Side-chain swaps in a nanobody against a Ferrimonas RanBP2-type domain-containing protein

The surface covered by this nanobody had two parts: a helical face with mixed hydrophobic and polar side chains, and a cysteine-rich loop region near the end of the chain. The target was a RanBP2-type domain-containing protein from Ferrimonas, possibly a single domain of it. Every structure and every effect on binding described here came from computation, not experiment.

Target sequence: MDSYVELYRAANMIEAHAVKGYLEQHGILVRVLGEALGGAAGELPVESQEVRLLVERRHQSEALTLLQRYQQELAPWQCAACGEQNDGHFEVCWRCGAEPEA

Starting nanobody: EVQLVESGGGLVQPGRSLTLSCAASGFTVIYNIMGWYRQAPGKQRELVAAIADDSTYYADSVKGRFTISRDNAKNSIYLQMNSLRPEDTALYYCARFYLTDSFRMTIVWGQGTQVTVSS

Here is the predicted structure of the unmutated complex.
């Protein structure tokens, strides 16, 4: 009943914590597994070190509903200014703030 | 209205310390990734430090010298900068990463506070 179930797999810690913050603002506790020691490095996550977001089973349906449109597939992109990989949901590069190419 | 107001910048000698502050309004810092970016003249803006939940990030160039912290009661974040060097000279921006109601992740910037490290 109070067991944690996997809700979502984020591409990196920045995405993971953005989604976690959104859900927790709505009263759903989220646990993040796969977090890199010392926070996000500046290097590309070449093996897509998937970061797992877990919620209590009793909150799974509500959490999925809140994330319904977030899970829309958007192409990832590489920042032309600094080379960082960004999930498709990022409007700007998380590392340097540059906008994606048109 | 979301606002980020930085303060604490100034002119200091190499080896000295400064503490930057960022007061946030219009949202709560606890549910957001907050960070400090800096931009030196003619250079690309770069993430210096970030804090989310229990996790912190530091750029290699500042590790061991800079510390980011968060005060949830004051809805503020701080950057303690020790052992400052001339290459730390930059405009420092407080920043918020968040997921909008349109389900896009974006960054909101403050106006910036100038830090100048010079003999």
């Amino acid at each position: 009943m109070d067991s944690y179930v996997e809700l979502y797999r984020a591409a990196n810690m920045i995405e993971a914590h953005a989604v976690k913050g959104y859900l927790e603002q709505h009263g759903i506790l989220v646990r993040v597994l796969g977090e890199a020691l010392g926070g996000a490095a500046g290097e590309l996550p070449v093996e897509s070190q998937e970061v797992r977001l877990l919620v209590e089973r009793r909150h799974q349906s509500e959490a999925l509903t809140l994330l319904q449109r977030y899970q829309q597939e958007l192409a990832p992109w590489q920042c032309a200014a600094c080379g960082e990989q960004n999930d498709g949901h990022f409007e700007v590069c998380w590392r340097c703030g540059a906008e994606p190419e048109a | 209205e979301v606002q980020l107001v930085e303060s604490g910048g100034g002119l200091v000698q190499p080896g000295r310390s400064l503490t930057l502050s960022c007061a946030a309004s219009g949202f709560t810092v606890i549910y957001n990734i907050m960070g400090w970016y800096r931009q030196a003249p003619g250079k690309q803006r770069e993430l210096v430090a970030a804090i989310a939940d229990d996790s912190t990030y530091y750029a290699d160039s500042v590790k061991g010298r800079f510390t980011i912290s968060r005060d949830n009661a004051k809805n503020s974040i701080y950057l303690q900068m020790n052992s400052l060097r001339p290459e730390d000279t930059a405009l420092y921006y407080c920043a918020r990463f968040y997921l909008t109601d349109s389900f896009r992740m974006t960054i909101v910037w403050g106006q910036g506070t100038q830090v100048t490290v010079s003999s």

Residues are numbered sequentially along each chain, not by an antibody scheme, and CDR1 to CDR3 are the nanobody's binding loops. Each design was made by swapping residues in the best nanobody so far, called the current lead.

1. With phenylalanine 103 changed to histidine, the complex was predicted to form far more readily. In CDR3, Phe103 had rested against target Tyr22, Arg69 and Tyr70. Histidine stayed against Tyr22 and hydrogen-bonded to target Gln25, while its backbone bonded to target His89. A polar ring may have suited this partly polar site, although the whole nanobody also shifted, bringing its Tyr57 onto target Met13 and Trp94. This design became the current lead.

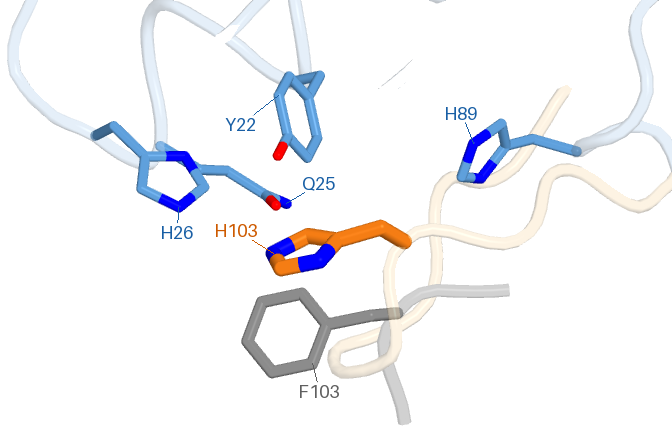
Phenylalanine 103 (gray, old binder overlaid on the new pose) to histidine (orange), with target Tyr22, Gln25 and His89 in blue. Throughout, dashed lines are the polar contacts of just the one model drawn; the text follows the consensus of the predictions, so the two can differ.

2. Serine 55 to aspartate was computed to be neutral for binding. Like serine, aspartate at this CDR2 position touched target Met13 and hydrogen-bonded to target His17, so either small polar residue seemed to serve. The current lead stood.

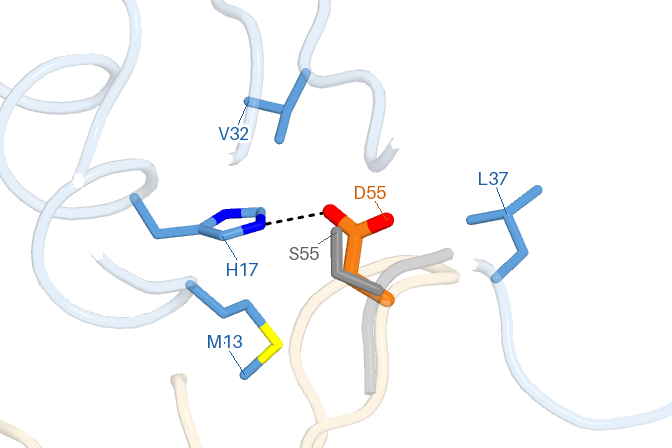
Serine 55 to aspartate, with target Met13, His17 and Val32.

3. The design with serine 55 changed to glycine was modelled as a severely compromised binder and was dropped. Glycine gave up the contacts with target Met13 and His17, and the backbone bond from binder His103 to target His89 also disappeared. The missing side chain, perhaps along with a more flexible loop, was the likely cause.

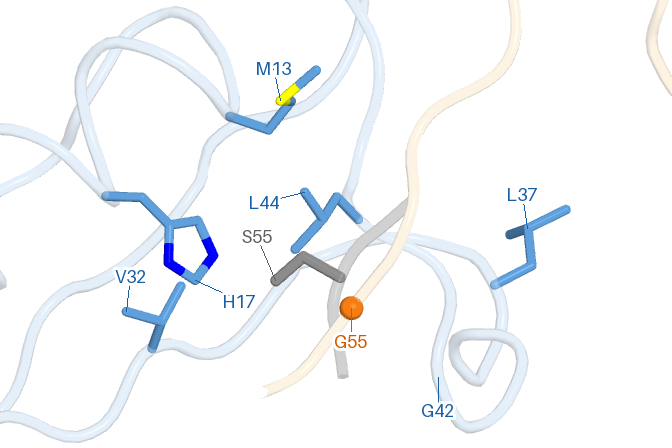
Serine 55 to glycine, with target Met13, His17 and Val32.

4. Swapping leucine 99 to phenylalanine gave a stronger predicted binder. Leucine had lain against target Gly21, whereas the ring settled on target Ala18. Small residues leave room on a helix surface, which the larger side chain may have filled better. Binder Met105 also gained contact with target Val92 and Trp94, although binder Tyr57 left target Met13 and binder His103 lost its backbone bond. This design became the current lead.

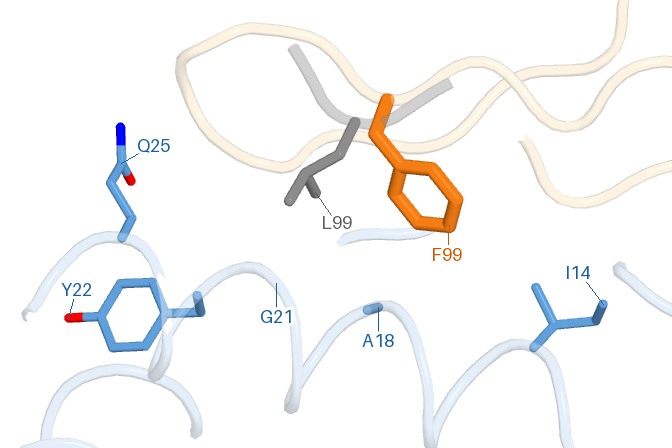
Leucine 99 to phenylalanine, with target Ala18, Gly21 and Tyr22.

5. The swaps were aspartate 54 to glutamate, tyrosine 57 to threonine and tyrosine 58 to arginine, and the predicted hold was neither tighter nor looser. Position 54 lost its salt bridge to target Lys20, position 57 traded target Trp94 for Met13, and position 58 made no lasting contact in either form. The salt bridge appeared dispensable in this combination, which was not kept.

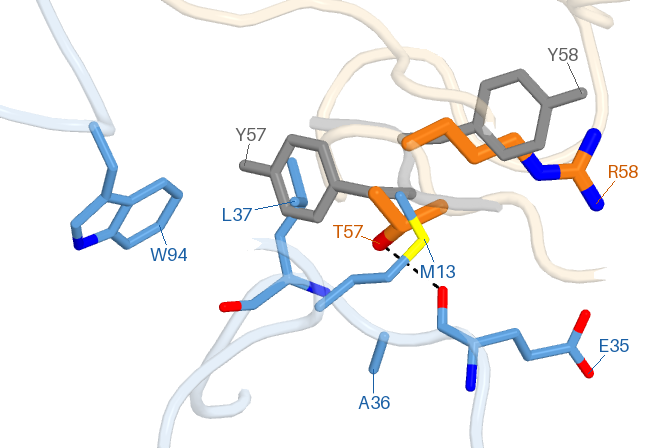
Tyrosine 57 to threonine and tyrosine 58 to arginine, with target Met13, Glu35 and Trp94.

6. Applied together, aspartate 54 to tyrosine, serine 55 to tryptophan and phenylalanine 97 to aspartate were predicted to be highly detrimental to binding. The salt bridge to target Lys20 and the hydrogen bond to target His17 vanished, Trp55 spread over target Val32 to Gly34, and the nanobody shifted. Asp97 only grazed target Ile14, putting a charge where a hydrophobic ring had been. Any of these could have contributed, and the design was discarded.

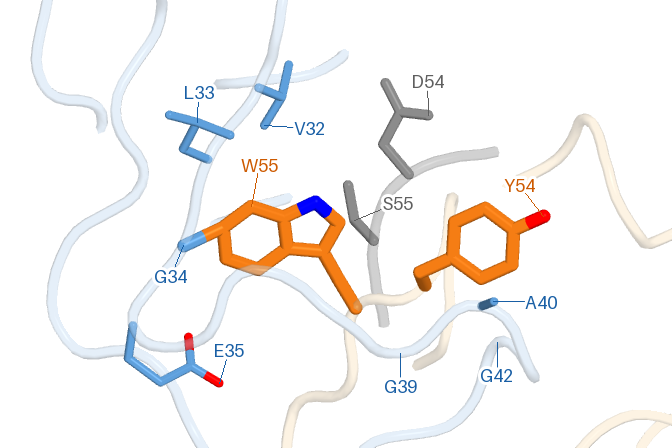
Serine 55 to tryptophan and aspartate 54 to tyrosine, with target Val32, Leu33 and Gly34.

7. With alanine 50 changed to serine, phenylalanine 97 to methionine and aspartate 101 to tyrosine, the complex was expected to form far less readily. Met97 still met target Ile14, Ser50 only brushed target Met13 and Ile14, and position 101 lost a marginal contact with target Gln25. These small differences did not explain so large a loss. The current lead stood.

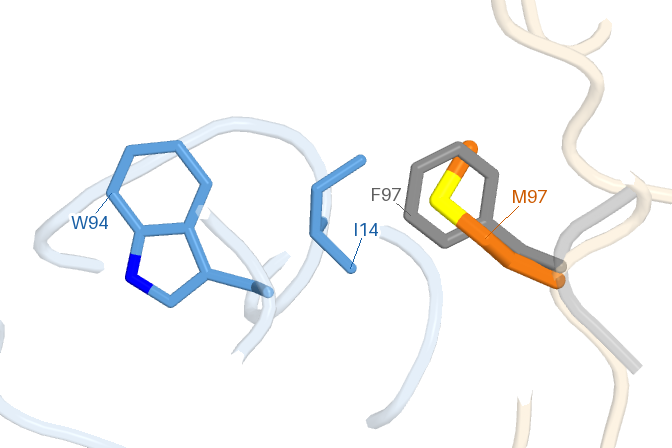
Phenylalanine 97 to methionine, with target Ile14 and Trp94.

8. Threonine 56 to tyrosine, histidine 103 to threonine and methionine 105 to arginine were together computed to be unfavorable for binding. Position 56 stayed peripheral, but Thr103 let go of target Tyr22 and Gln25. Met105 had nestled among target Ile14, Phe90, Val92 and Trp94, whereas arginine lay against target His89 and retained backbone bonding only to target Glu91. A charge probably suited that hydrophobic patch poorly, though its effect was not isolated. The swaps were not kept.

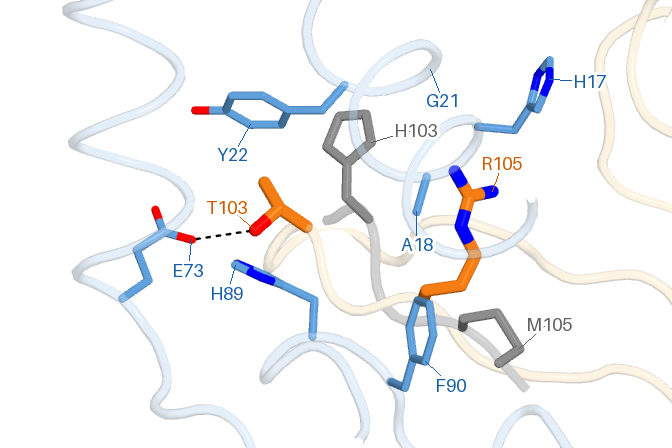
Methionine 105 to arginine and histidine 103 to threonine, with target Tyr22, His89 and Phe90.

9. The design combining serine 55 to asparagine, tyrosine 57 to methionine and isoleucine 107 to histidine was modelled as equivalent to the current lead, which stayed in place. Although the nanobody shifted, each new residue seemed to take over its predecessor's role. Asn55 hydrogen-bonded to target His17, Met57 touched target Trp94 along with Asn12 and Met13, and His107 covered target Val92.

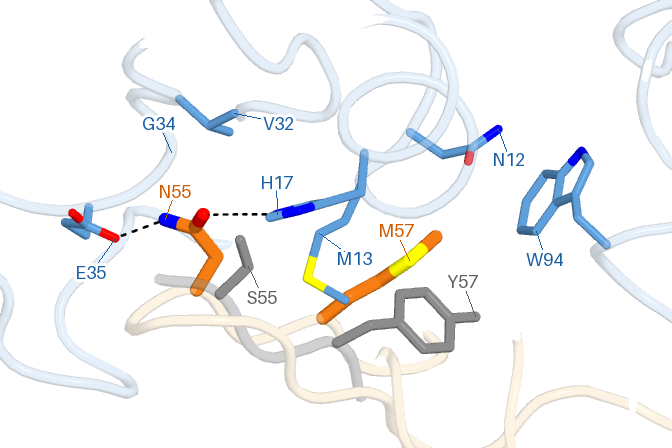
Serine 55 to asparagine and tyrosine 57 to methionine, with target Met13, His17 and Trp94.

10. Swapping tyrosine 31 to aspartate left an equally good predicted binder. This CDR1 tyrosine had touched target Glu24 and Gln25 in the starting complex, but had no lasting contact in the current lead. Aspartate made none either and was not carried forward.

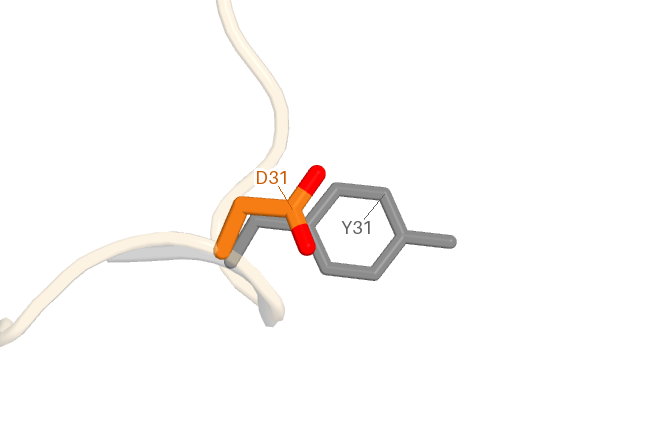
Tyrosine 31 to aspartate, with no target residue near enough to draw.

11. The swap was methionine 105 to threonine, and the predicted hold was looser. Threonine preserved the backbone hydrogen bonds to target His89 and Glu91 and still touched target Phe90, but no longer reached Ile14, Val92 or Trp94. This single swap suggested that the long hydrophobic side chain added something beyond the backbone pairing. Methionine was retained.

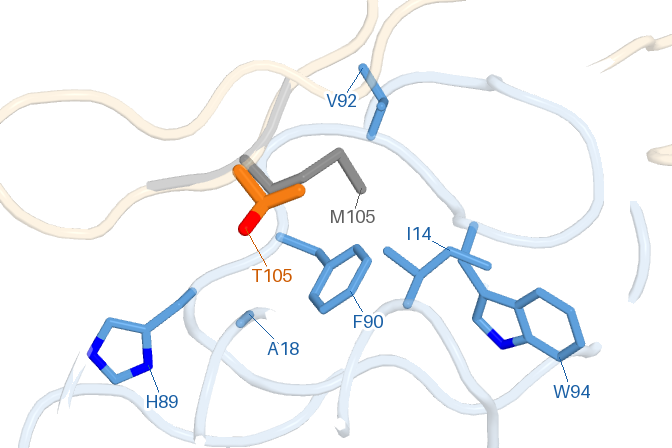
Methionine 105 to threonine, with target Ile14, Phe90, Val92 and Trp94.

12. Applied to the current lead, threonine 100 to aspartate was predicted to be neutral for binding. Threonine had made no persistent contact. Aspartate brought a negative charge near target Glu91, but any repulsion was apparently too weak to matter. The swap was not kept.

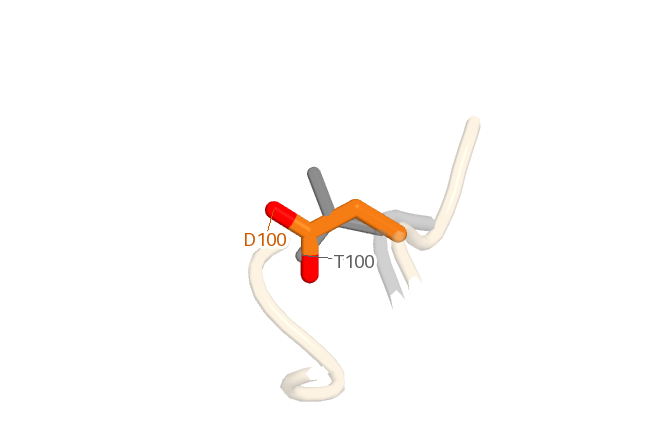
Threonine 100 to aspartate, with no target residue near enough to draw.

13. With serine 55 changed to aspartate, threonine 56 to arginine and phenylalanine 97 to leucine, the complex was predicted to form more readily. Asp55 kept the hydrogen bond to target His17 and touched target Met13 and Val32, while Arg56 only skimmed Met13. Leu97 remained on target Ile14, now joined by binder Leu47, perhaps because the smaller side chain allowed closer seating. Binder Asp53 and Tyr57 gained contact with target His17 and Met13, respectively, while binder His103 left target Gln25. Asp55 alone had been neutral earlier, and no single swap could be credited. All three passed into the current lead.

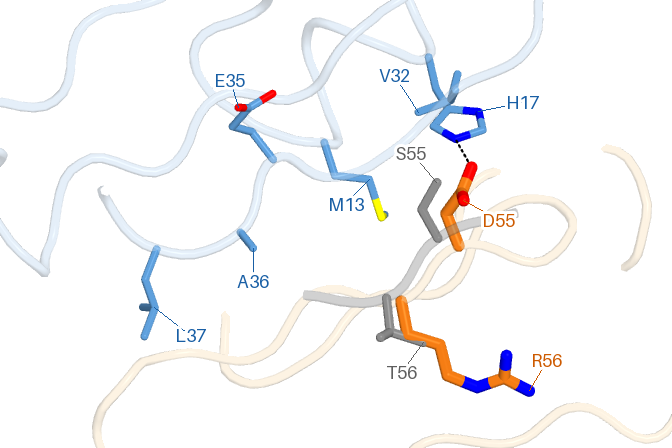
Serine 55 to aspartate and threonine 56 to arginine, with target Met13, His17 and Val32.

14. Alanine 50 to lysine was computed to be strongly unfavorable for binding. Alanine had sat at the edge of contact with target Met13 and Ile14. Lysine pressed against Ile14, while binder Leu47 lost its packing against target Ile14 and Arg95, and binder Asp53 left target His17. A long, charged side chain probably crowded this hydrophobic spot. Alanine was retained.

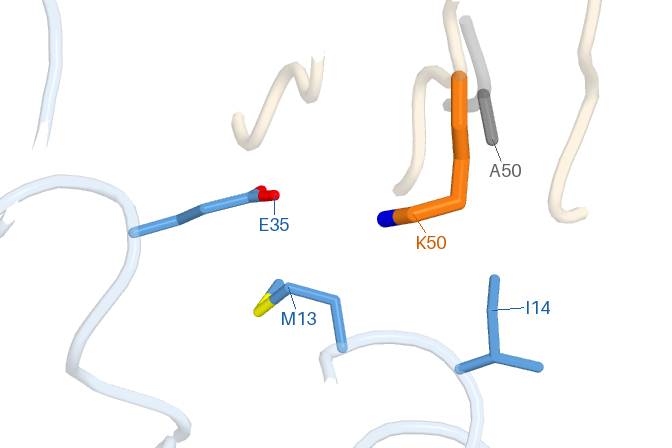
Alanine 50 to lysine, with target Met13, Ile14 and Glu35.

15. The design with threonine 106 changed to serine was modelled as a binder on a par with the current lead, which it did not replace. Both residues only brushed target Glu91 and Val92, so threonine's methyl group seemed to contribute little.

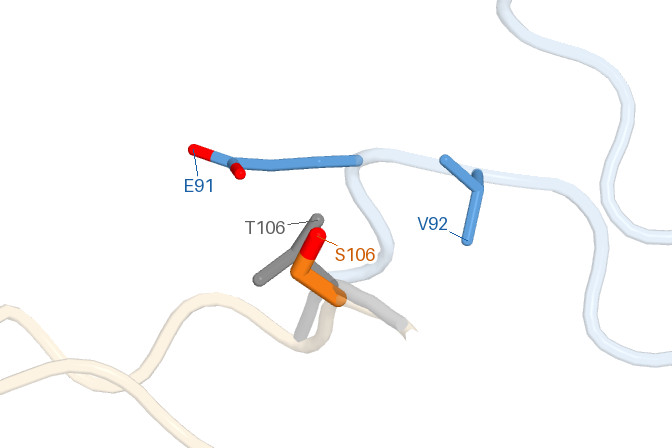
Threonine 106 to serine, with target Glu91 and Val92.

16. Swapping tyrosine 57 to phenylalanine, histidine 103 to glycine and methionine 105 to tyrosine gave a much weaker predicted binder. His103 had hydrogen-bonded to the backbone of target Ala18 and leaned on target Gly21 and Tyr22, all of which glycine gave up. Tyr105 kept the backbone pairing but exchanged target Val92 and Trp94 for Ala18, and Phe57 also lost Trp94. The cost may have been shared between helix and loop. The design was dropped.

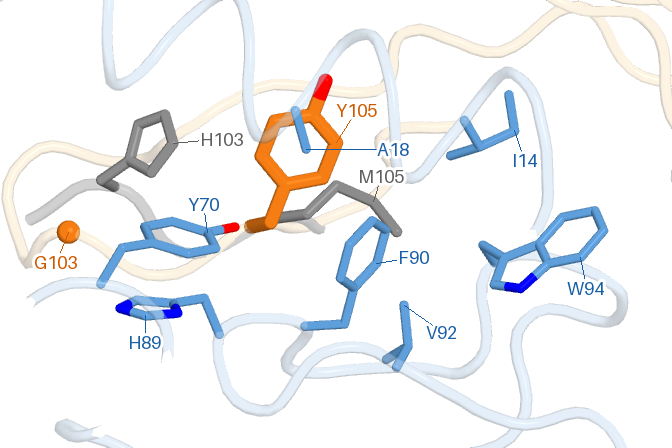
Methionine 105 to tyrosine and histidine 103 to glycine, with target Ala18, Phe90, Val92 and Trp94.

17. The swaps were histidine 103 to glycine, arginine 104 to lysine and methionine 105 to phenylalanine, and the predicted hold was far looser. Glycine again lost the helix contacts. Arg104 had lain along target Leu74, His89 and Glu91 and hydrogen-bonded to the His89 backbone, whereas lysine only grazed them. Phe105 reached target Ile14 and Ala18 but left Val92 and Trp94. As in the previous design, the effect of an aromatic residue at 105 could not be separated from that of Gly103. The current lead stood.

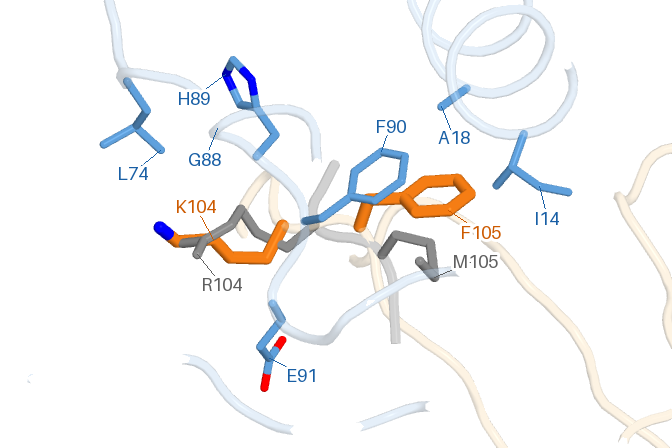
Methionine 105 to phenylalanine and arginine 104 to lysine, with target Leu74, His89, Phe90 and Glu91.

The best nanobody overall was design 13, which was predicted to bind far better than the starting one and had a confidently modelled interface. It carried Asp55, Arg56, Leu97, Phe99 and His103.

Final nanobody: EVQLVESGGGLVQPGRSLTLSCAASGFTVIYNIMGWYRQAPGKQRELVAAIADDDRYYADSVKGRFTISRDNAKNSIYLQMNSLRPEDTALYYCARLYFTDSHRMTIVWGQGTQVTVSS

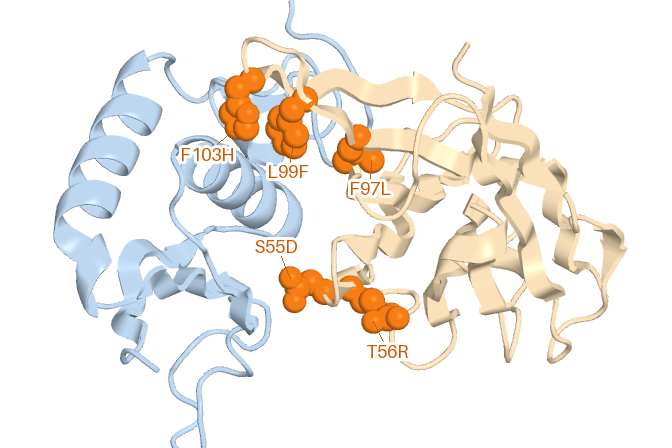
The whole final complex, with the target pale blue, the nanobody pale orange and the side chains that differ from the start as orange spheres.

Along the target's loop region, the predictions favored a CDR3 backbone paired with target His89 and Glu91, with a long, flexible hydrophobic side chain at binder position 105 reaching target Phe90, Val92 and Trp94. Methionine served best, flanked by Arg104. The framework supplied further contacts, never tested by swaps, from binder Tyr37, Gln44, Leu47 and Trp109 to the stretch from target Trp94 to Gly97.

On the helical face, the predictions favored histidine at binder position 103 against target Tyr22, phenylalanine at 99 over target Ala18, and a small hydrogen-bonding residue at 55 beside target His17. Binder Asp53 formed a salt bridge to target Lys20 in both the starting and final complexes. Leucine or phenylalanine suited position 97 against target Ile14, while binder positions 31, 100 and 106 tolerated the swaps tried. The predictions argued directly against lysine at 50, glycine at 55 and threonine at 105. With less certainty, because other swaps came with them, they also disfavored tryptophan at 55, aspartate or methionine at 97, glycine or threonine at 103, and arginine or an aromatic ring at 105.